A phenylalanine set among acidic side chains gives this site its character: one greasy aromatic face in a patch of negative charge. It belongs to a DUF2634 domain-containing protein from Levilactobacillus, and the binder facing it is a 65-residue minibinder.

Target: MQWISKKPILSDIQPRVDANTYGKDLKVGFDNDTVFENGDLAIVSGAENFLQTVKTHLMVSNLEYDWGLKEYLPTTTDDQEEFDFNCEELANYLVSDPKIGNTINSLTRLSFDGEVYEVELTADGIDGLATIKFHF
Starting binder: SKREALRIASAYAKEQIRLTEAKKGPLSKKHIAKVYRLVERYVEDGFSLMITMLIALRFIQYLAQ

In silico complex, binder last:
């Protein structure tokens, strides 16, 4: 099931932060485990680390950390009205997030097939649309 | 327990539907059924009572706009 933003839900958090300034962290693969490249732990930096940070916020429970957004993800694949509601709520929480909200411009699209989430967004420092895929 | 959480969240949703209908006019039977299905899903998926009740309220308000 898919949601496409009809109106931009824009961040008003200041000061704005460019995604390329997000520093470095260990890379986490699609299997939710650390990744080895050339015999060493892989690292993500800049915009790639920003996108990994957004993914982490979407996968973490609000009960564990105040910045967790897991509870706002849509969980239905059979009701478009509920799906659209969840995605609009999630967009509001994303652009209001104190760590990532001042880098996100808007959440543009979300899809969920019962297992895999795909999230599409625009952000300062990333040219065009950025896409994040994850599953639990 | 999930049964007690479901009872509390469903009772909360019922009251918020009543209050919303008093302000905005009646919700359809279809929409009311959707609210209870959302509550049931959130409770079954192990979401906290507080989050379940908050999301239910926001969905009621969304359906009433």
């Amino acid at each position: 099931m898919q949601w496409i933003s009809k109106k931009p839900i824009l961040s008003d958090i200041q000061p704005r932060v460019d995604a390329n300034t997000y520093g470095k962290d260990l890379k986490v693969g699609f299997d939710n485990d650390t990744v080895f490249e050339n015999g060493d732990l892989a690292i993500v930096s800049g915009a790639e680390n920003f996108l990994q940070t957004v993914k982490t916020h979407l996968m973490v429970s609000n009960l564990e950390y105040d910045w967790g957004l897991k509870e706002y993800l849509p969980t239905t694949t059979d009701d478009q009205e509920e799906f659209d509601f969840n995605c609009e709520e999630l967009a509001n929480y994303l652009v209001s997030d104190p760590k990532i909200g001042n880098t996100i411009n808007s959440l543009t699209r979300l899809s969920f097939d019962g297992e895999v989430y795909e999230v599409e967004l625009t952000a300062d420092g990333i040219d065009g649309l950025a896409t994040i895929k994850f599953h639990f | 327990s999930k049964r007690e959480a479901l009872r509390i969240a469903s009772a909360y949703a019922k009251e918020q539907i009543r209050l919303t209908e008093a302000k905005k006019g009646p919700l359809s039977k279809k929409h009311i059924a959707k609210v209870y299905r959302l509550v049931e899903r959130y409770v079954e998926d192990g979401f906290s009572l507080m989050i379940t009740m908050l999301i239910a309220l926001r969905f009621i308000q969304y359906l009433a706009q």

The phenylalanine is the target's F85. Around it lie the target's acids E81, E82 and E89, with D79 on a nearby loop and E71 further along. The binder meets them with its second and third helices and the loop between. On helix 2, K34 and R41 pair with acids; on helix 3, I55, R58, F59 and Y62 all pack against F85. Structures and effects alike are expected from a prediction model, not measured, and may not reflect real binding. Each mutant is built on the baseline, the best design so far, and takes its place only if it is predicted to bind better.

The first mutant combines L38H/I51Y/Y62L, and its predicted binding to the target falls far below the baseline's. In the baseline, L38 on helix 2 packs on the target's E82, while on helix 3 I51 packs on E71 and Y62 on F85. The mutant has no reliably modelled placement, so its new contacts can't be read. Losing the aromatic ring of Y62 beside F85 may contribute, but the three replacements can't be separated.

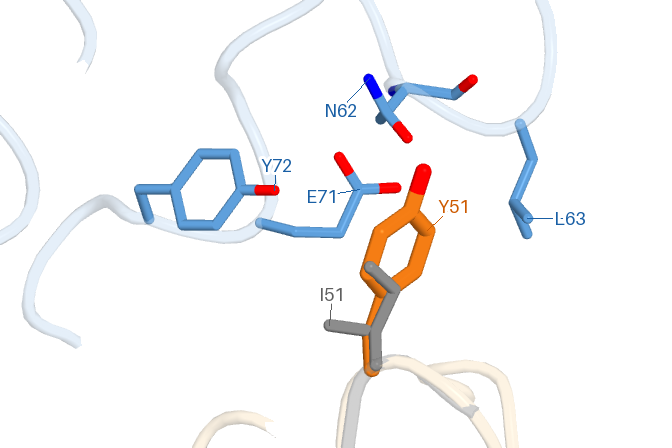
I51Y laid onto the earlier design's pose, near the target's N62, L63, E71 and Y72, with the old side chain in gray, the new one in orange and the target's residues in blue. Here and below, any dashes link polar atoms that lie close in one sampled model; the discussion ignores those that don't recur across predictions.

Next comes R37K/D45N/F59G. As a variant of the baseline, it is a much weaker predicted binder of the target. R37 and D45, both on helix 2, make only marginal contact with the target's D79 and T75. F59, on helix 3, packs on E82 and F85, and glycine has no side chain to do that. This is a plausible reason for the loss, though the mutant's docking is too uncertain to confirm it.

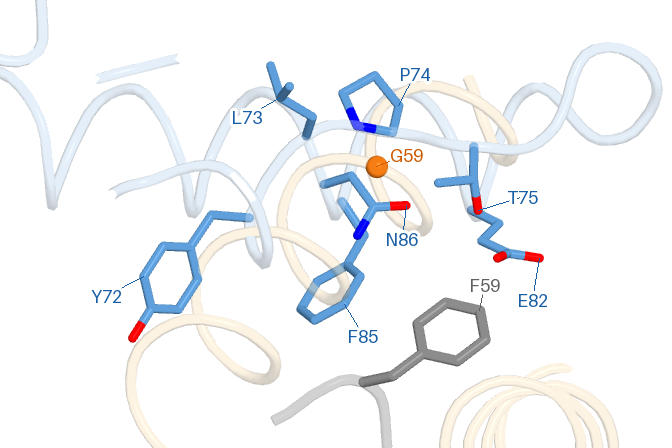
F59G laid onto the earlier design's pose, near the target's Y72, L73, P74, T75, E82, F85 and N86.

K34M is a single replacement on helix 2. Introduced into the binder, it gives a predicted affinity that is badly compromised. K34 packs on the target's D79 and forms salt bridges with D79 and E81. Methionine is of similar size but uncharged, so the likely cost is the loss of those charge pairs. The model no longer places the complex with confidence.

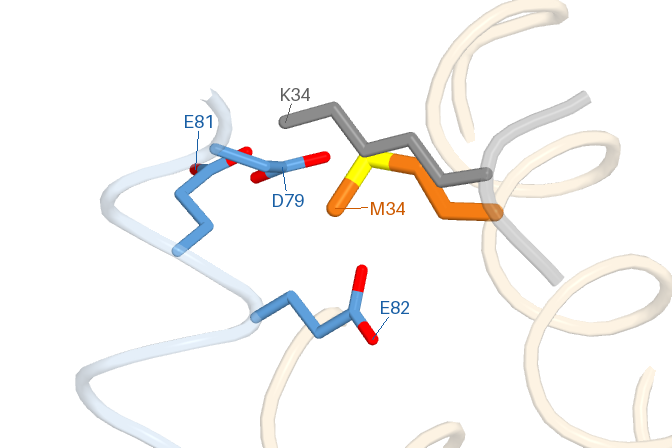
K34M near the target's D79, E81 and E82.

With L38N/S48W/F59Y, the model expects binding to be strongly reduced. L38 packs on the target's E82, S48 in the loop packs on L63, and F59 packs on E82 and F85. The bulk of tryptophan in place of a small serine may be hard to fit, but no dependable interface emerges for the mutant, and the blame can't be assigned to one position.

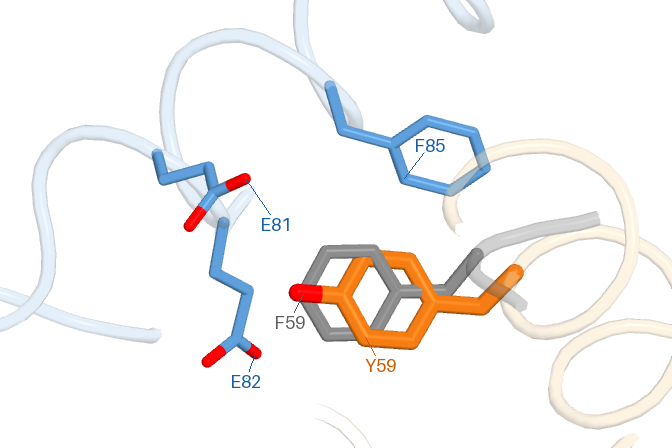
F59Y near the target's E81, E82 and F85.

The F47H/F59N/L63K mutant has a predicted grip on the target far looser than before. F47, in the loop, packs on the target's E71; F59 packs on E82 and F85; L63, near the end of helix 3, packs on E81. Asparagine at 59 swaps a nonpolar ring for a small polar group beside F85, which probably hurts. The new contacts can't be trusted, so the share of each replacement stays open.

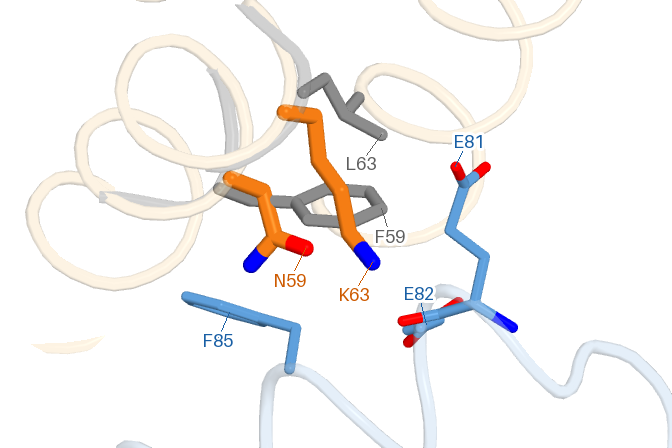
F59N and L63K laid onto the earlier design's pose, near the target's E81, E82 and F85.

H31Y/R58A/F59A follows, and its predicted binding underperforms the baseline by a wide margin. H31, on helix 2, hydrogen-bonds to the target's E81. R58, on helix 3, packs on F85 and E89, pairs with E89 through a salt bridge and hydrogen-bonds to Y93. Alanine can provide neither the charge of R58 nor the ring of F59, a likely source of the loss. The modelled pose is again unreliable.

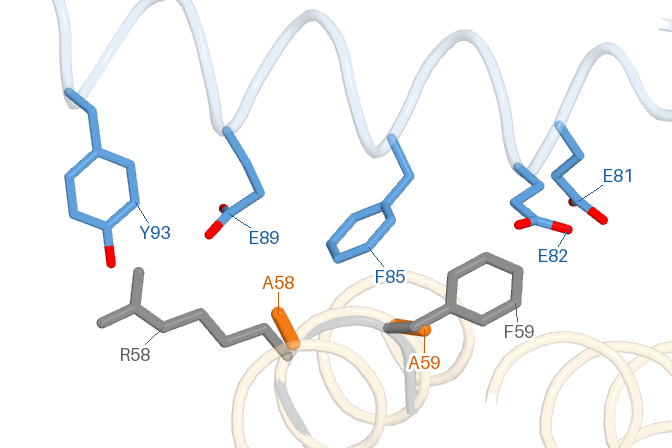
R58A and F59A laid onto the earlier design's pose, near the target's E81, E82, F85, E89 and Y93.

As a variant of the baseline, R37K/L38K/F59Y is a much weaker predicted binder of the target. Here the contacts can be read. K38 gains a salt bridge with the target's E82, packs on F85 and hydrogen-bonds to N86. However, Y42 loses its own hydrogen bond to N86, K34 no longer packs on D79, and Y59 keeps F85 but not E82. K37 touches nothing steadily. The new lysine contacts seem not to repay what is lost around them.

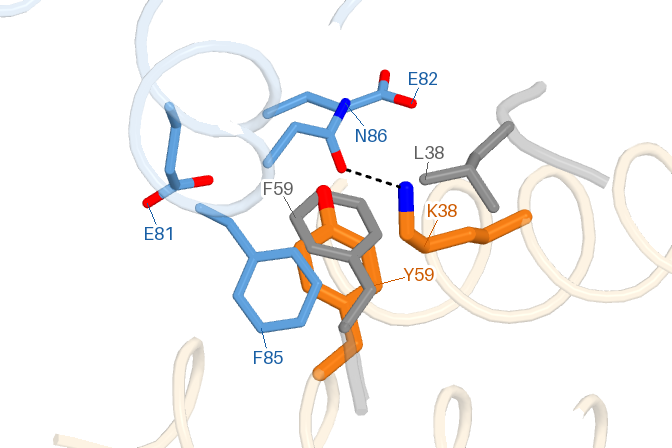
L38K and F59Y near the target's E81, E82, F85 and N86.

R37F, alone on helix 2, gives a predicted affinity that is compromised, plainly but less severely than in the mutants above. R37 has only a glancing contact with the target's D79, and F37 has no steady contact at all. Phenylalanine removes a positive charge from the neighborhood of an acid, which may be enough to explain the drop.

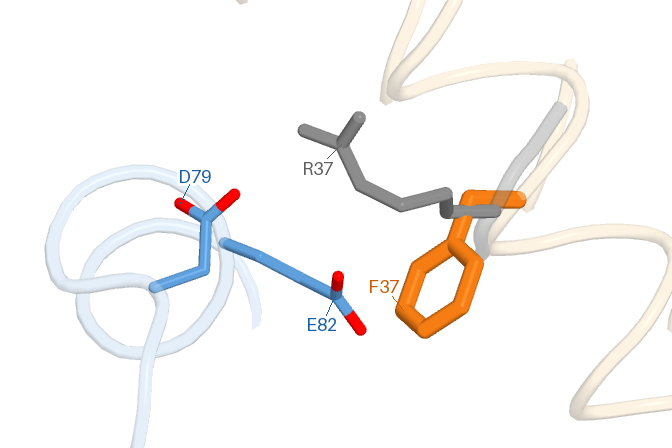
R37F near the target's D79 and E82.

Y42L is another single replacement on helix 2, and in this binder it is predicted to reduce binding sharply. Y42 hydrogen-bonds to the target's N86. Leucine's side chain can't form a hydrogen bond, so losing that link is the likeliest reason. The model finds no settled arrangement for the mutant.

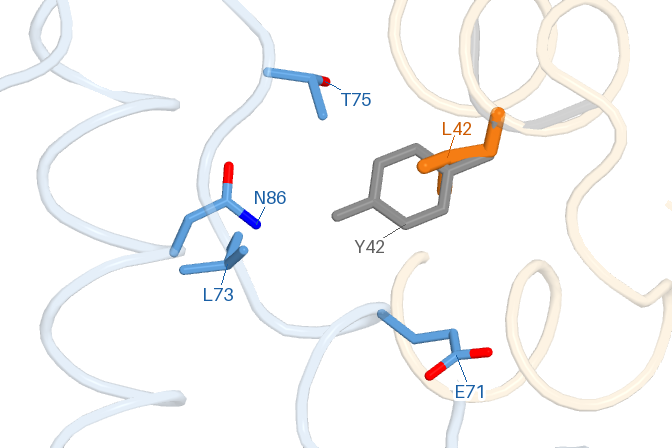
Y42L laid onto the earlier design's pose, near the target's E71, L73, T75 and N86.

For H31R/Y42I/Y62I, the predicted grip on the target is far looser than before. The baseline residues hydrogen-bond to the target's E81 (H31) and N86 (Y42) and pack on F85 (Y62). Arginine at 31 would bring positive charge near E81, but the two isoleucines remove both tyrosine rings and their hydroxyls, probably the greater effect. With the pose in doubt, this remains a guess.

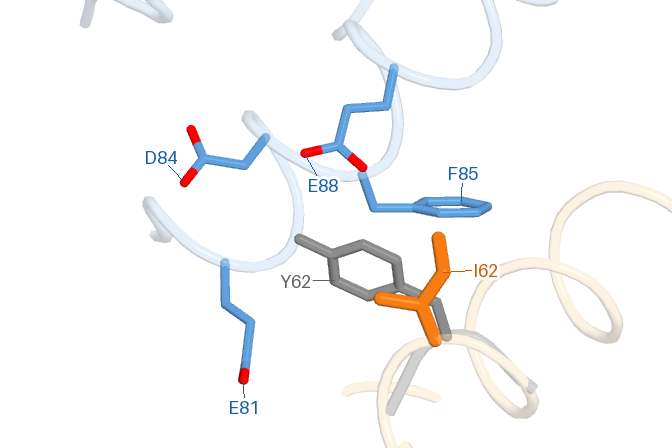
Y62I laid onto the earlier design's pose, near the target's E81, D84, F85 and E88.

The R37V/S48G/R58E mutant is predicted to bind the target far less well than the baseline. R58 is the residue with most to lose, given its salt bridge with the target's E89. Glutamate there would set negative charge against negative charge, a likely cause of trouble. R37 and S48 change too, and the complex isn't confidently modelled, so the effect isn't isolated.

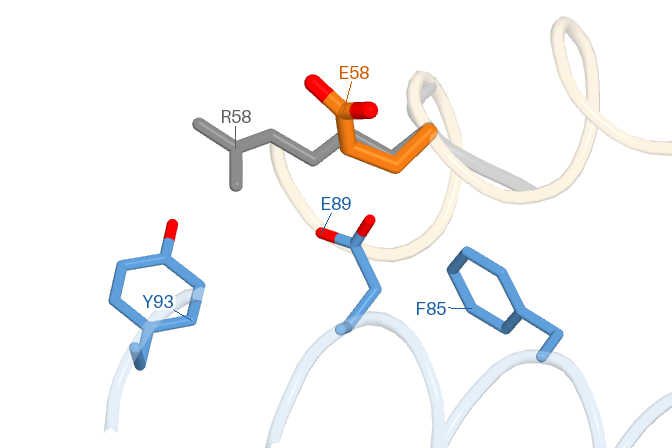
R58E laid onto the earlier design's pose, near the target's F85, E89 and Y93.

As a variant of the baseline, I55Q is a stronger predicted binder of the target, and it becomes the new baseline. On helix 3, I55 packs on the target's Y72 and F85; Q55 keeps Y72 but gives up F85. Elsewhere I51 gains packing on N62, while S48 loses its packing on L63. The contact changes don't explain the gain, though a polar side chain may simply suit this polar, acidic surface better.

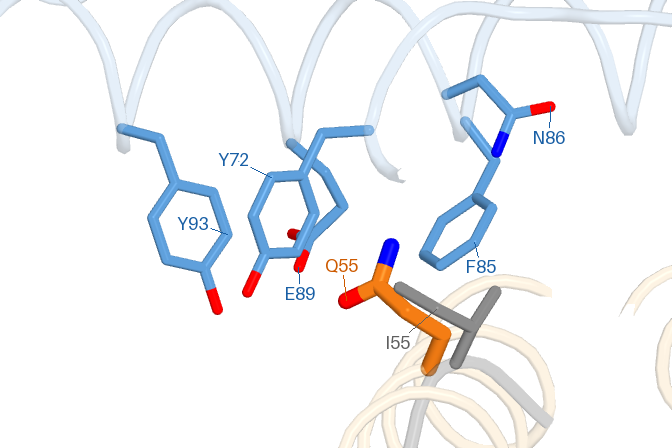
I55Q near the target's Y72, F85, N86, E89 and Y93.

Y36F/Q55I/Y62F puts isoleucine back at 55, and the resulting predicted affinity is severely compromised. I55 regains the target's F85 alongside Y72, S48 packs on L63 again, and F62 still packs on F85. Position 36 has no steady target contact either way. By contacts alone this mutant should not suffer, so they don't account for the result. It does agree with the preference for glutamine at 55, without proving it.

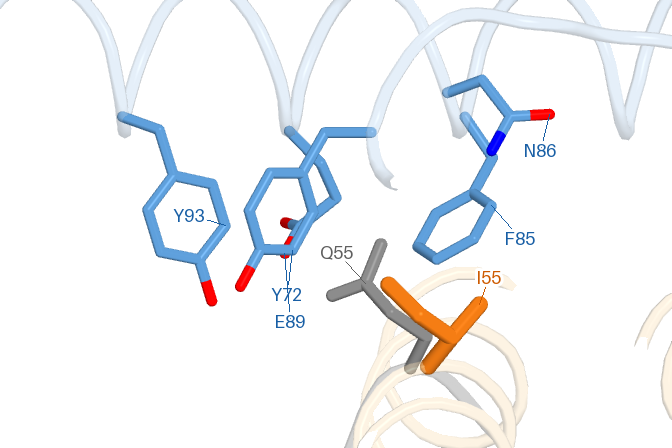
Q55I near the target's Y72, F85, N86, E89 and Y93.

In this binder, R37N/R41A/S48L is predicted to reduce binding strongly. In the current baseline, R37 forms a salt bridge with the target's D79 and R41 one with E82, while S48 only grazes L63. Two positive charges facing acids disappear together, which probably matters most. The mutant has no trustworthy pose.

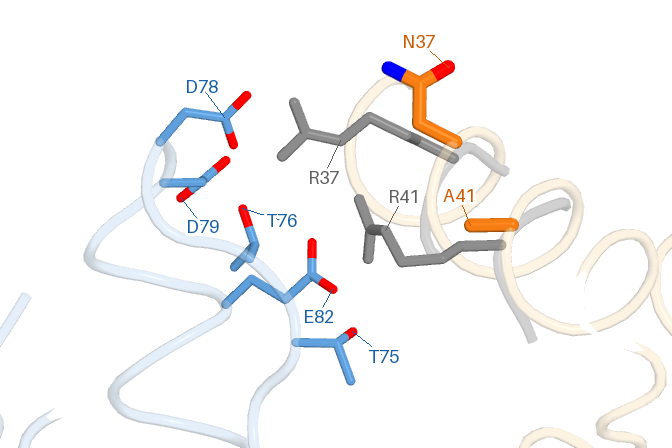
R41A and R37N laid onto the earlier design's pose, near the target's T75, T76, D78, D79 and E82.

With R18K/D45E/F47K, the predicted grip on the target is far tighter than before, and this mutant becomes the baseline. E45, on helix 2, hydrogen-bonds to the target's T75 and packs on it, where D45 had no steady contact. K47, in the loop, still packs on E71 and adds a hydrogen bond to its backbone. R41 also gains packing on T76, and I51 on Y72. The longer acid at 45 and the polar lysine at 47 likely find partners their predecessors could not. Residue 18, on helix 1, touches nothing steadily before or after, but the three replacements aren't tested apart.

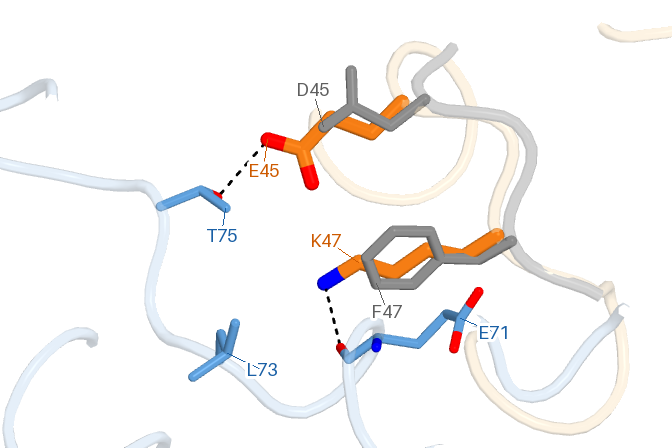
F47K and D45E near the target's E71, L73 and T75.

F59T stands alone, and its predicted binding to the target underperforms the baseline by a large margin. F59 now packs on the target's E81, E82 and F85. Threonine is small and lacks the aromatic ring, so it likely leaves F85 poorly covered. No confident arrangement survives in the model.

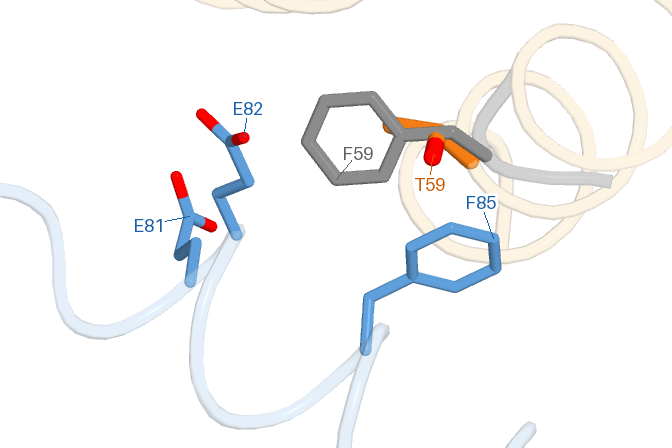
F59T laid onto the earlier design's pose, near the target's E81, E82 and F85.

As a variant of the baseline, L38N/E45S/K47H is a much weaker predicted binder of the target. H47 keeps the hydrogen bond to the backbone of the target's E71 and packs on Y72 as well. The losses lie elsewhere: N38 and S45 make only faint contacts, the T75 hydrogen bond goes, Y42 loses N86, and I51 loses N62 and Y72. Serine is probably too short to replace E45, but the damage is shared.

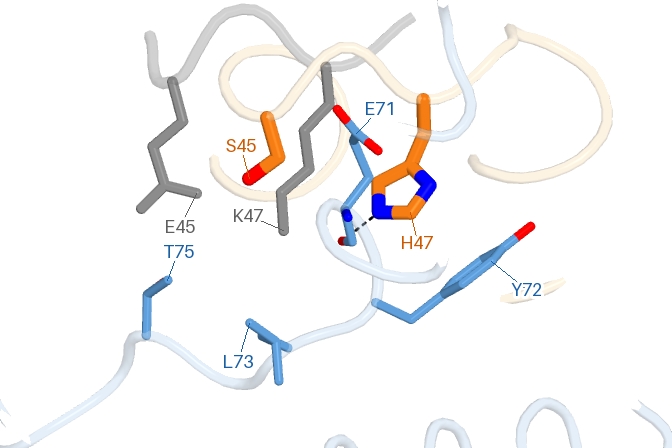
K47H and E45S near the target's E71, Y72, L73 and T75.

L38Y/R41L/S48L gives a predicted affinity that is heavily compromised. L38 packs on the target's E82 and F85, and R41 packs on T76 and forms a salt bridge with E82. Leucine at 41 can't form that salt bridge, a reasonable explanation for part of the loss. The interface can't be modelled reliably, and tyrosine at 38 isn't tested alone.

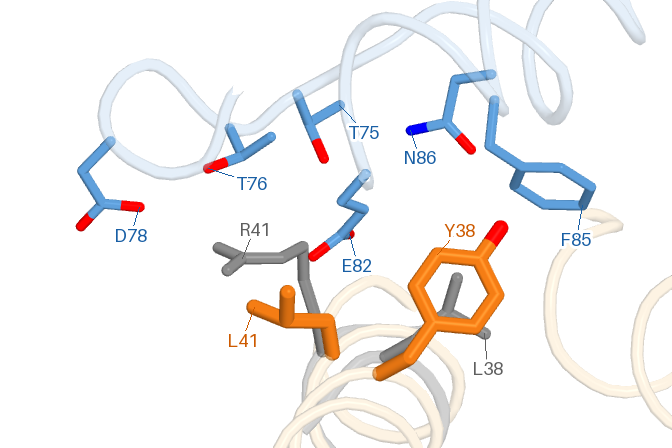
L38Y and R41L laid onto the earlier design's pose, near the target's T75, T76, D78, E82, F85 and N86.

In this binder, K34R/Y42T/L54V is predicted to reduce binding greatly. Arginine keeps the positive charge that K34 offers the target's D79 and E81, and L54 barely reaches Y93. Threonine, much smaller than tyrosine, may fail to reach N86 from position 42. That is only an inference, since the pose is uncertain and the three changes come together.

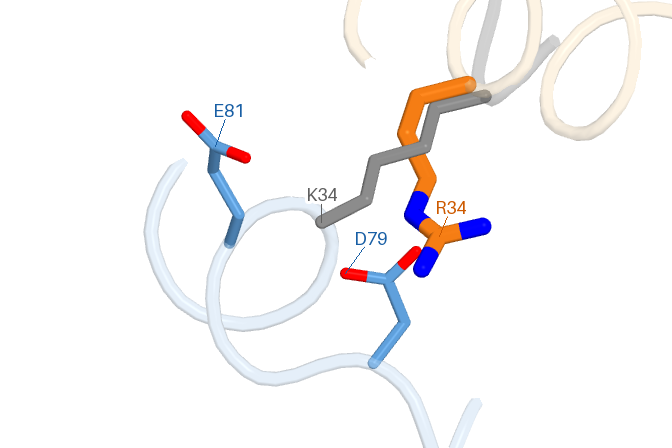
K34R near the target's D79 and E81.

The best design overall is therefore the R18K/D45E/F47K mutant, which also carries I55Q. It is predicted to bind far better than the starting binder.

Final binder: SKREALRIASAYAKEQIKLTEAKKGPLSKKHIAKVYRLVERYVEEGKSLMITMLQALRFIQYLAQ

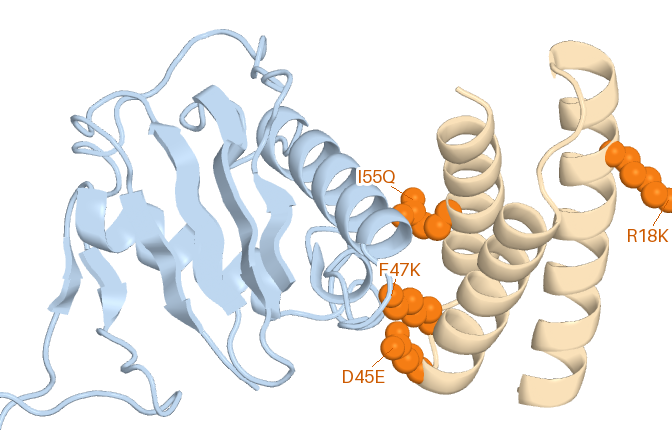
The whole final complex, with the target in pale blue, the binder in pale orange and the side chains that differ from the start as orange spheres.

What the predictions favor is a binder that answers this target's acids with positive charge and covers F85 with aromatic rings. K34 is the clearest charged position: methionine alone is very costly there, while arginine fails only in company and remains unresolved. R37 should stay positive, since phenylalanine alone hurts. R41 and R58 pair with E82 and E89, and every mutant that removes either charge does much worse, though always alongside other changes.

Position 59 wants phenylalanine. Threonine alone is very costly, and glycine, asparagine, alanine and tyrosine all appear in poor combinations. Y42 should keep its hydrogen bond to N86, as leucine alone shows. Y62 is best left as an aromatic over F85, and L38 as leucine, but neither is tested alone.

At 55, glutamine is favored over isoleucine, despite making fewer contacts. At 45 and 47, glutamate and lysine look promising for reaching T75 and the backbone of E71, though they arrive together. The things to avoid are uncharged residues where a lysine or arginine meets an acid, negative charge near E89, and small side chains over F85. A new contact is no guarantee either: lysine at 38 gains several, yet its mutant is still predicted to bind far less well.